# A minibinder against the GST C-terminal domain of elongation factor 1 epsilon-1

Target sequence: HLVKQASKEHLLGSTAEEKALVQQWLEYRITQVDGHSSKEDTHTLLKDLNSYLEDKVYLAGYNITLADILLYYGLHRFIVDLTVQEKEKYLNVSRWFCHIQHYPDIRQHLSSVVFIKNRLYANS

Starting binder sequence: SNEMIKLIEALEKVKKEFIEKGISEDDAEFIVRALYTEYLSFARDGINVEEYAKNMRPLVKFIIRKSQEAAKNQ

Computed backbone of the complex, before any changes:
């Protein structure tokens, strides 16, 4: 018999594992995002994040958390300067960033980054 | 420095607001620590604490709303 499983949403994570992931992403932002200043560091960061996001909508679990919001804010300065080709190179990051920036209460003070959606979701 | 004192005071006010709205003290402390991290990003863009506090209000309200929605689903 089917068991209906409601997805539980909590900005800090709904399980101990999800809470730990959110805390780890906070640390990641501090150590890897906020401290980087070179293009090589940015490229490495985006490449790693792109691989992580290959099969994920959110950074921790199945719902938006503070990890998504804080990484979105920390990465905005990098993403805003990407070329169309670089956005395609980091397709999973671009898809994720585009999704997060459309939350109504999150982006209000940051500029919207333009993406070409048929490239984000194109069939191979 | 004066900016760090202003930041601590602003974040303590937000922490108290979270607690008044039903967020646990442990969760409120964690969120405020995360907001401190967010200040570092805004400071890099030349945004001072007063501007940060103003820009943070929609996020603070979003956090409160999401926490109250989660409590209703328990």
């Amino acid at each position: 018999h089917l068991v209906k499983q409601a997805s539980k949403e909590h900005l800090l994570g709904s399980t101990a594992e999800e809470k730990a992931l959110v805390q780890q992403w906070l640390e990641y932002r501090i150590t890897q995002v906020d401290g980087h200043s070179s293009k090589e560091d940015t490229h490495t960061l985006l490449k790693d994040l792109n691989s992580y996001l290959e099969d994920k909508v959110y950074l921790a679990g199945y719902n938006i958390t503070l990890a998504d919001i804080l990484l979105y804010y920390g990465l905005h300065r990098f993403i805003v300067d990407l070329t169309v080709q670089e956005k395609e190179k980091y397709l999973n990051v671009s898809r994720w960033f585009c999704h997060i920036q459309h939350y109504p209460d999150i982006r209000q003070h940051l500029s919207s980054v333009v993406f070409i959606k048929n490239r984000l979701y194109a069939n191979s | 420095s004066n900016e760090m004192i202003k930041l601590i005071e602003a974040l303590e006010k937000v922490k108290k607001e979270f607690i008044e709205k039903g967020i646990s003290e442990d969760d409120a402390e964690f969120i405020v620590r995360a907001l401190y991290t967010e200040y570092l990003s805004f400071a890099r863009d030349g945004i001072n604490v007063e501007e940060y506090a103003k820009n943070m209000r929609p996020l603070v309200k979003f956090i409160i709303r999401k926490s109250q929605e989660a409590a209703k689903n328990q």

The target is the GST C-terminal domain of eukaryotic translation elongation factor 1 epsilon-1 from Cricetulus griseus. Its helices present a largely nonpolar surface, including Leu26, Leu66, Ile69, Leu70 and Tyr73, beside the charged Arg29. Target loops add Glu9 to Leu12, Ile64 and the stretch from Tyr103 to Leu110. The 74-residue binder meets this site with its second and third helices.

All structures and binding effects described here come from prediction, not measurement.

## The contacts around target Leu11 and Leu12

The first variant combines two binder mutations, Phe30 to Ile in helix 2 and Lys66 to Tyr in helix 3. Phe30 lies against target Leu12, Val22, Gln23 and Leu26, while Lys66 touches target Leu11 and forms a salt bridge with Glu9. The pair ranks better than the start and is carried forward. Ile30 keeps only the Leu12 contact, but Tyr66 spreads over target Glu9, His10, Leu11 and Ile64 and hydrogen bonds to the Ile64 backbone. That anchored ring plausibly outweighs the lost contacts, although neither mutation is tested alone.

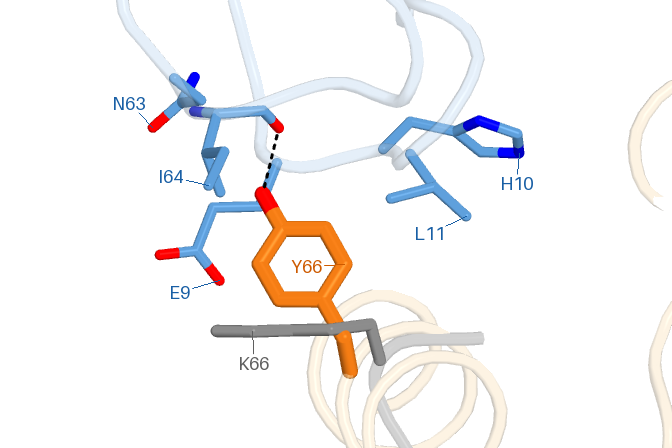
Lys66 to Tyr, with the old side chain gray, the new one orange, and target Glu9, His10, Leu11, Asn63 and Ile64 blue. These views use one predicted model apiece and draw its polar contacts as dashes; the text counts only contacts that most of the models share.

## The edge along target Tyr103 to Leu110

Met56 to Phe alters a helix 3 residue that only grazes target Gln108. Predicted binding is far weaker. The ring finds no lasting partner on the target, and binder Ile31 and Phe42 lose contact with target Leu11 and His109, respectively. A rigid ring here may disturb how the binder's helices sit together.

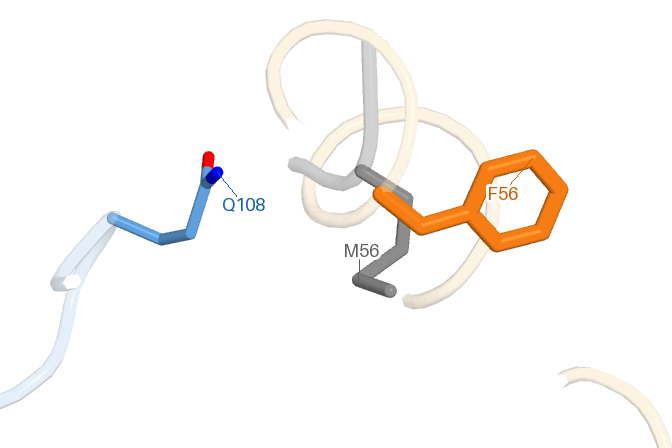
Met56 to Phe, shown with target Gln108.

Phe62 to Tyr adds a hydroxyl to a helix 3 ring that rests on target Tyr103, Asp105 and Ile106. This variant ranks far worse. The binder cannot be placed reliably, so its new contacts are unknown. One possibility is that the hydroxyl would be buried without a hydrogen bond partner.

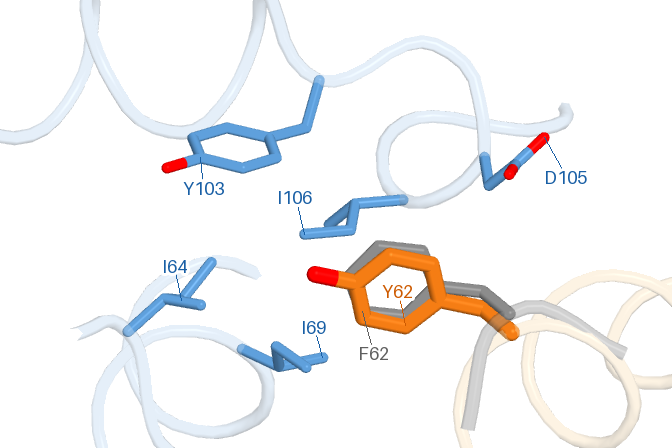
Phe62 to Tyr, with target Ile64, Ile69, Tyr103, Asp105 and Ile106.

In helix 2, Asp45 to Ile replaces an acid that has no steady target contact at this stage. The mutation is predicted to be harmful. Isoleucine makes no such contact either, so the interface offers no explanation.

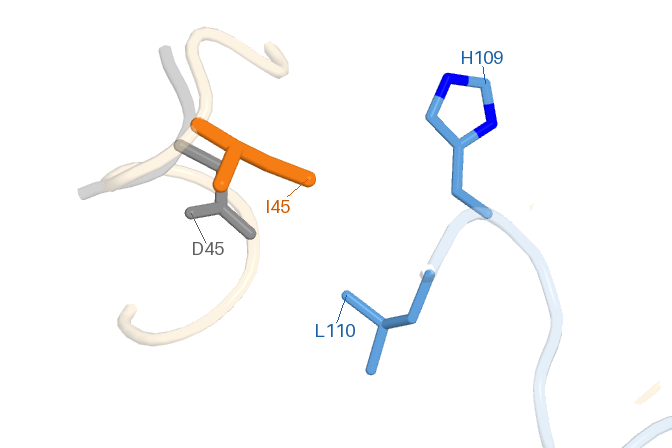
Asp45 to Ile, shown with target His109 and Leu110.

Arg65 to Asn removes a helix 3 side chain that forms a salt bridge with target Asp105. Predicted affinity is about the same, and Arg65 is retained. Asparagine does not engage the target, while binder Phe62 trades target Asp105 for Ile69. The salt bridge seems to contribute little, as is common where water competes for both charges.

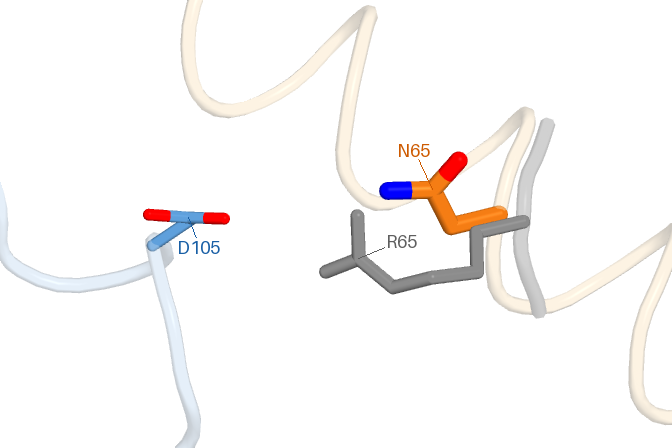
Arg65 to Asn, shown with target Asp105.

Met56 to His puts a polar ring in place of the methionine that brushes target Gln108. The variant ranks worse. His56 gains a backbone hydrogen bond with Gln108, but binder Ala34 loses target Leu70. As with phenylalanine, the effect reaches helix 2, suggesting that flexible methionine suits the binder's own packing.

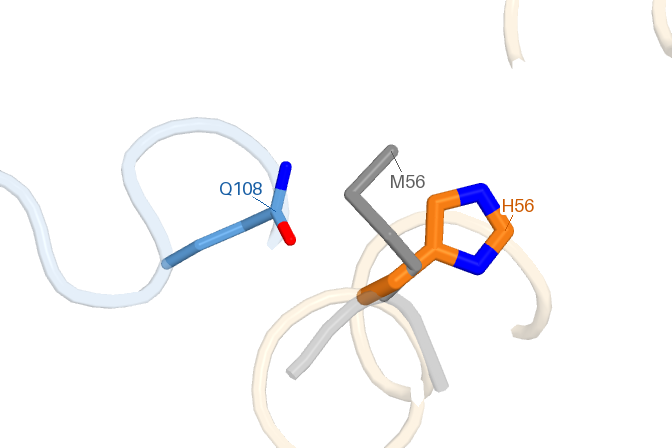
Met56 to His, shown with target Gln108.

## The helical face around target Arg29, Ile69 and Tyr73

Glu38 to Gln neutralizes a helix 2 residue that forms a salt bridge with target Arg29 and lies against Leu70 and Tyr73. Predicted affinity is higher, and this becomes the best design so far. Gln38 hydrogen bonds to Arg29 and keeps both packing contacts. Binder Phe42 also gains target Tyr73 and Leu110, although binder Phe62 loses Asp105 and Ile106. An amide is cheaper to withdraw from water than a carboxylate, which probably suits this partly nonpolar spot.

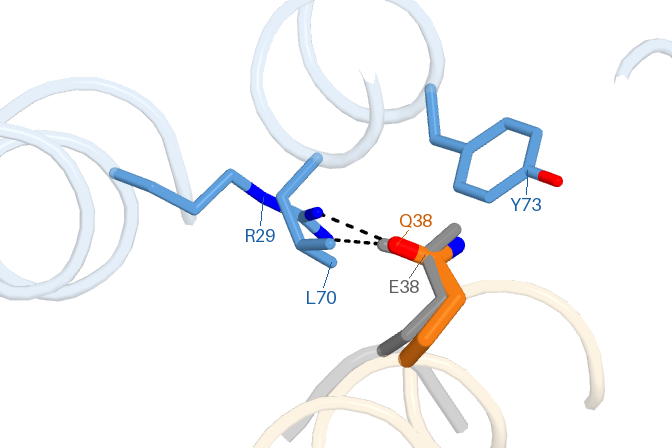
Glu38 to Gln, with target Arg29, Leu70 and Tyr73.

Two helix 3 mutations come together next, Met56 to Gln and Ile63 to Trp. Met56 skims target Gln108, and Ile63 touches target Leu11. The combination ranks far worse. Gln56 hydrogen bonds to Gln108, and Trp63 reaches target Leu11, Leu66 and Ile69, yet other binder residues lose contacts with target His10, Leu70 and Tyr73. The bulky indole may wedge the surfaces apart, but the other replacements of Met56 suggest that its loss could also be responsible.

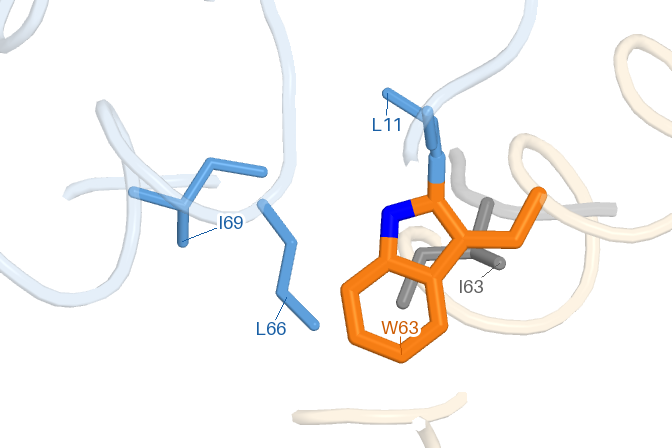
Ile63 to Trp, with target Leu11, Leu66 and Ile69.

Gln38 to Arg introduces a positive charge where the binder's amide meets target Arg29, Leu70 and Tyr73. Predicted binding is much weaker. Arg38 lies against Tyr73 and hydrogen bonds to it, but gives up the other two partners. Its length and repulsion from Arg29 are likely causes.

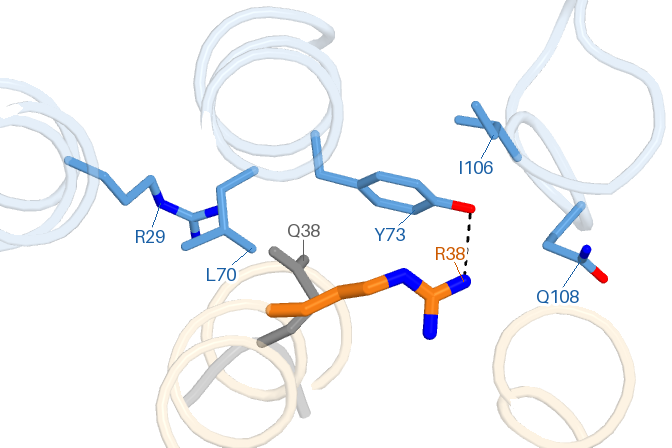
Gln38 to Arg, with target Arg29, Leu70, Tyr73, Ile106 and Gln108.

Leu59 to Ile moves a side-chain branch in helix 3. The leucine contacts target Ile69 and Tyr73, and its backbone hydrogen bonds to that of target Asp105. This mutation is predicted to be very harmful. Ile59 retains only Tyr73, and helix 2 loses hydrogen bonds from Asp27 to target His10 and from Ser41 to target Arg29. Since the two isomers are similarly hydrophobic, shape appears to be what matters.

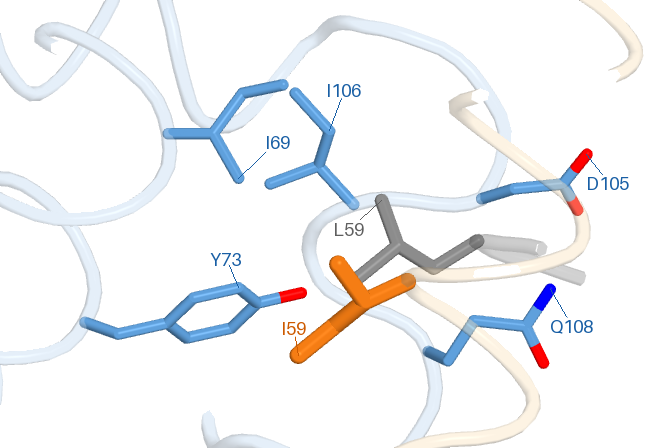
Leu59 to Ile, with target Ile69, Tyr73, Asp105, Ile106 and Gln108.

Gln38 to Leu exchanges the binder amide that bonds to target Arg29, beside Leu70 and Tyr73, for a hydrocarbon. Predicted affinity is far lower. The binder shifts on the target, and Leu38 touches only Tyr73. Taken with glutamate and arginine, this suggests that the position needs a hydrogen bond acceptor for Arg29, preferably a neutral one.

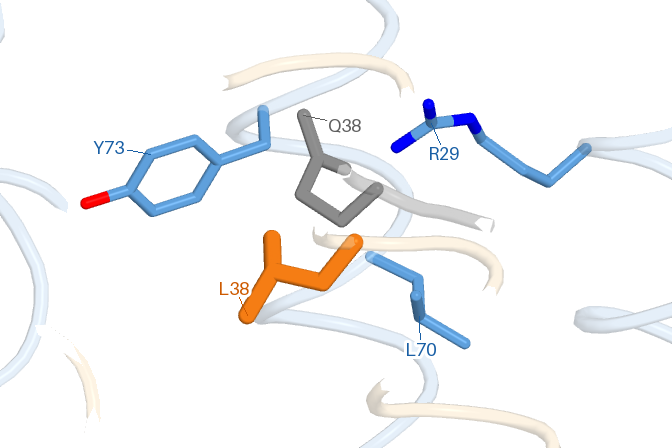
Gln38 to Leu, with target Arg29, Leu70 and Tyr73.

## Binder helix 2, from target Leu12 to His109

Ile31 to Val trims one carbon from a binder side chain resting on target Leu12. The variant ranks far worse. Valine still touches Leu12, so the contacts do not explain the size of the effect, though looser packing is a possibility.

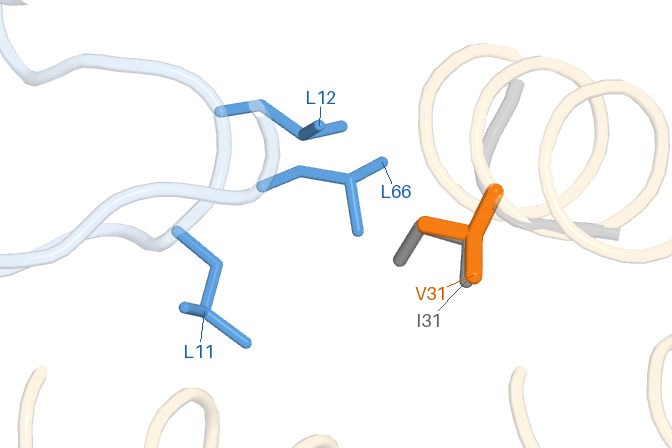
Ile31 to Val, with target Leu11, Leu12 and Leu66.

Ile30 to Phe restores one binder ring while Phe42 to Ala removes another. Ile30 touches target Leu12, and Phe42 sits among target Tyr73, His109 and Leu110. Predicted binding is weaker. Phe30 covers target Leu12, Val22, Gln23, Leu26 and Leu66, but Ala42 scarcely reaches His109, and binder Tyr66 loses its bond to target Ile64. The space left at position 42 may cost more than the restored ring gains, although the two effects are not separated.

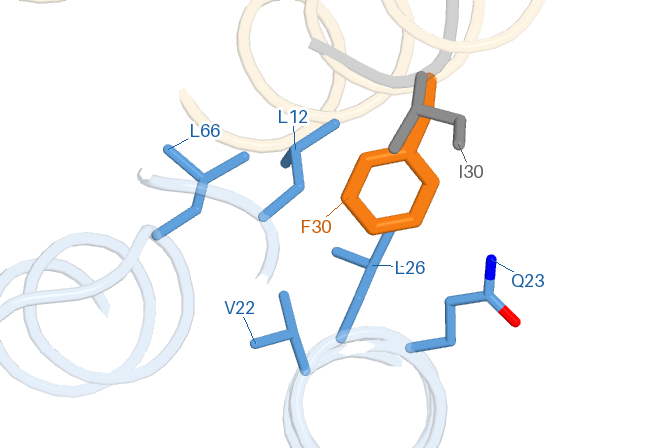
Ile30 to Phe, with target Leu12, Val22, Gln23, Leu26 and Leu66.

Asp45 to Pro changes a binder residue that, in the best design so far, hydrogen bonds to target His109. It ranks worse. Proline has no lasting target contact, and binder Phe42 loses target Tyr73 and Leu110. Proline lacks a backbone amide hydrogen and may distort the helix. Because isoleucine also ranks worse with no bond to lose, aspartate may additionally support the binder's local structure.

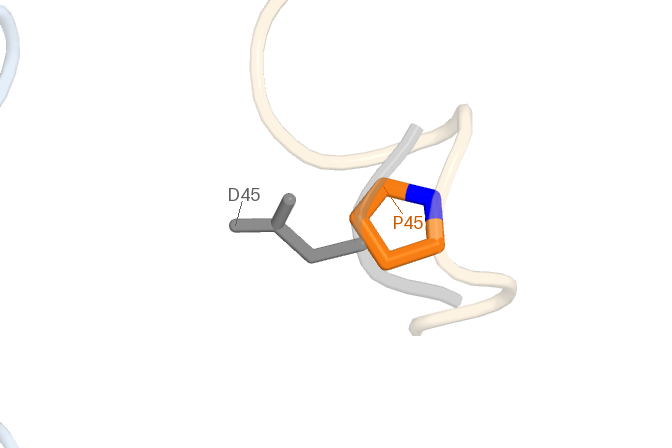
Asp45 to Pro, with the old binder laid onto the new pose and no target residue near enough to draw.

Ile30 to Tyr places a phenol ring at a binder position that touches only target Leu12. The mutation is predicted to be helpful and joins Gln38 and Tyr66 in the best design so far. Tyr30 keeps Leu12 and adds target Gln23, Leu26 and Leu66. No hydrogen bond appears for its hydroxyl, so broader coverage of this leucine-rich patch is the likely benefit.

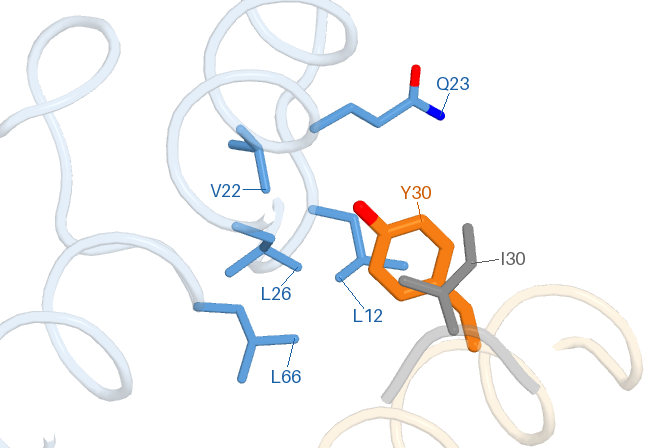
Ile30 to Tyr, with target Leu12, Val22, Gln23, Leu26 and Leu66.

## The surface around target Leu11, Ile64 and Ile69

Tyr66 to Phe removes just the hydroxyl from the binder ring that covers target Glu9, His10, Leu11 and Ile64 and bonds to the Ile64 backbone. Predicted affinity is much lower. Phe66 touches the same residues but cannot make the hydrogen bond, and binder Tyr30 and Ala70 lose target Leu66 and Glu9, respectively. The comparison isolates the hydroxyl, which probably fixes this end of helix 3 against the target.

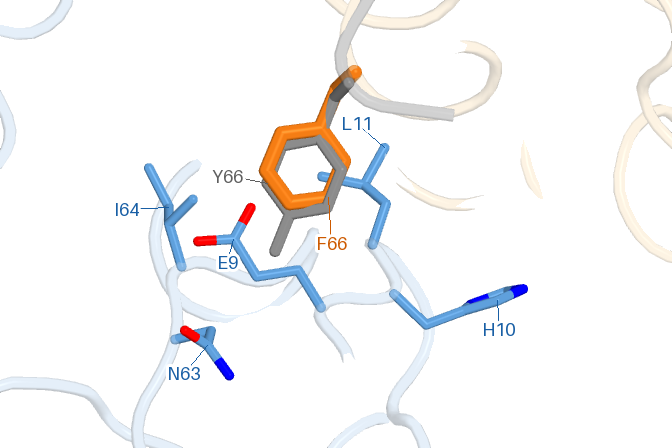
Tyr66 to Phe, with target Glu9, His10, Leu11, Asn63 and Ile64.

Phe42 to Tyr and Phe62 to Trp enlarge two binder rings at once. Phe42 contacts target Tyr73, His109 and Leu110, while Phe62 now touches only target Tyr103. The pair ranks worse. Trp62 adds target Ile64, Ile69 and Ile106, but Tyr42 keeps only His109, and binder Gln38 and Asp45 lose their hydrogen bonds to target Arg29 and His109. Either larger ring could be unseating helix 2.

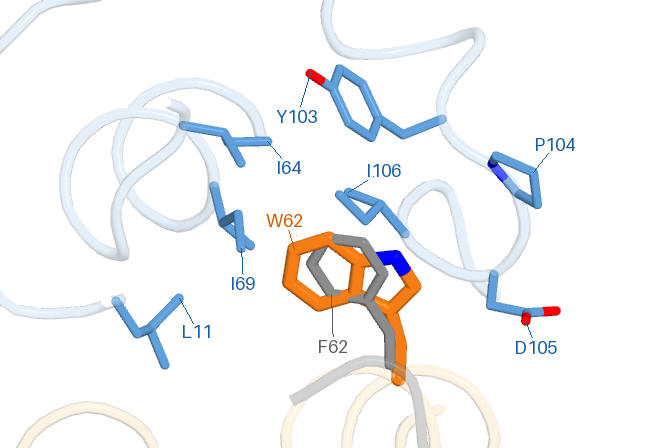
Phe62 to Trp, with target residues including Ile64, Ile69, Tyr103 and Ile106.

Ile31 to Leu in helix 2 is paired with Ile47 to Leu in the following loop. In the best design so far, Ile31 lies against target Leu11 and Leu12, and Ile47 against target His109. Predicted binding is far weaker. Leu47 preserves its contact, whereas Leu31 loses Leu11 and nearby binder Asp27 loses its bond to target His10. Given the valine result, position 31 is the likelier cause, but position 47 cannot be excluded.

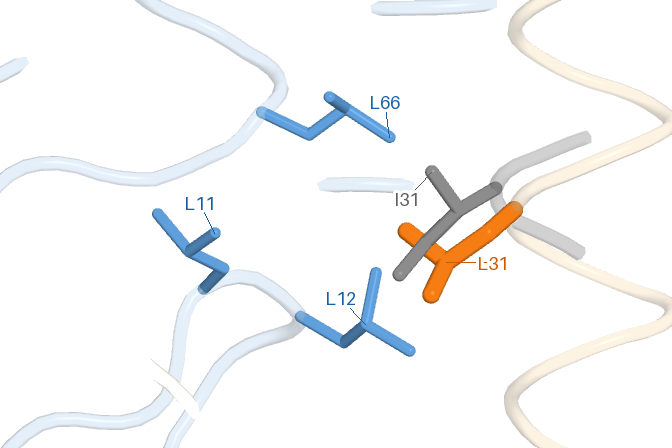
Ile31 to Leu, with target Leu11, Leu12 and Leu66.

Ala34 to Glu in helix 2 accompanies Leu59 to Phe in helix 3. Ala34 lightly brushes target Leu66 and Leu70, while Leu59 meets target Ile69, Tyr73 and the Asp105 backbone. The variant ranks about the same and is not carried forward. Glu34 forms a salt bridge with target Arg29 and lies against Leu26, Leu66 and Leu70. Phe59 exchanges Tyr73 for target Ile106 and, unlike isoleucine, keeps Ile69 and the backbone bond. Gains and losses may cancel, since binder Ser41 loses Arg29 and binder Gln38 loses Leu70.

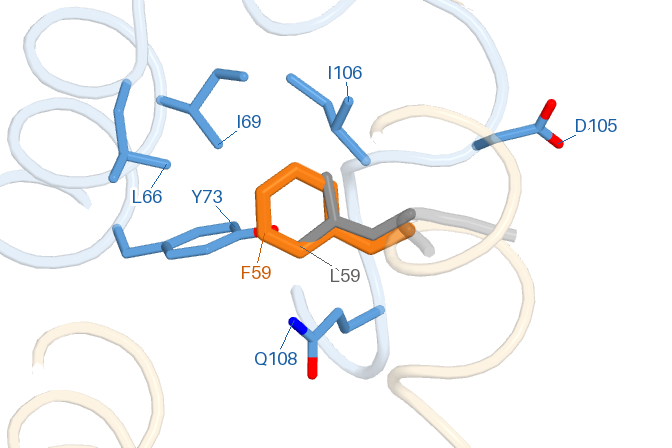
Leu59 to Phe, with target Leu66, Ile69, Tyr73, Asp105, Ile106 and Gln108.

## The interface as a whole

The best design overall differs from the start by Phe30 to Tyr (by way of isoleucine), Glu38 to Gln and Lys66 to Tyr. It ranks far better than the starting design, and its interface is predicted with confidence.

Final binder sequence: SNEMIKLIEALEKVKKEFIEKGISEDDAEYIVRALYTQYLSFARDGINVEEYAKNMRPLVKFIIRYSQEAAKNQ

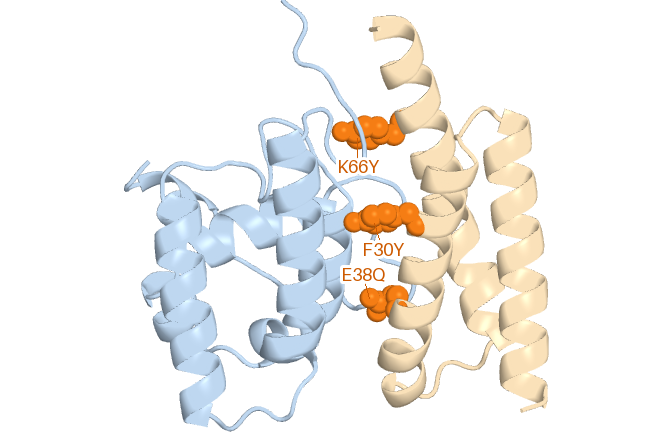
The final complex, with the target pale blue, the binder pale orange and the side chains that differ from the start as orange spheres.

The predictions favor a binder that combines closely fitted nonpolar packing with a few well-placed hydrogen bonds. At binder position 66 they favor tyrosine, whose hydroxyl reaches the target Ile64 backbone. At position 38 they favor glutamine, a neutral partner for target Arg29, over an acidic, basic or purely nonpolar side chain. At position 30 they prefer a tyrosine ring to isoleucine for covering target Leu12, Leu26 and Leu66.

Around these, the predictions favor keeping binder Ile31, Leu59 and Phe62 and, on less direct evidence, Phe42 and Ile63. Binder Met56 and Asp45 are also preferred despite their sparse target contacts, whereas the salt bridge from binder Arg65 appears dispensable. The predictions disfavor shortening position 31, branching position 59 next to the backbone, adding a hydroxyl at position 62 or placing a ring at position 56. Larger side chains bring no predicted gain in the variants where their new contacts come at the expense of hydrogen bonds from helix 2.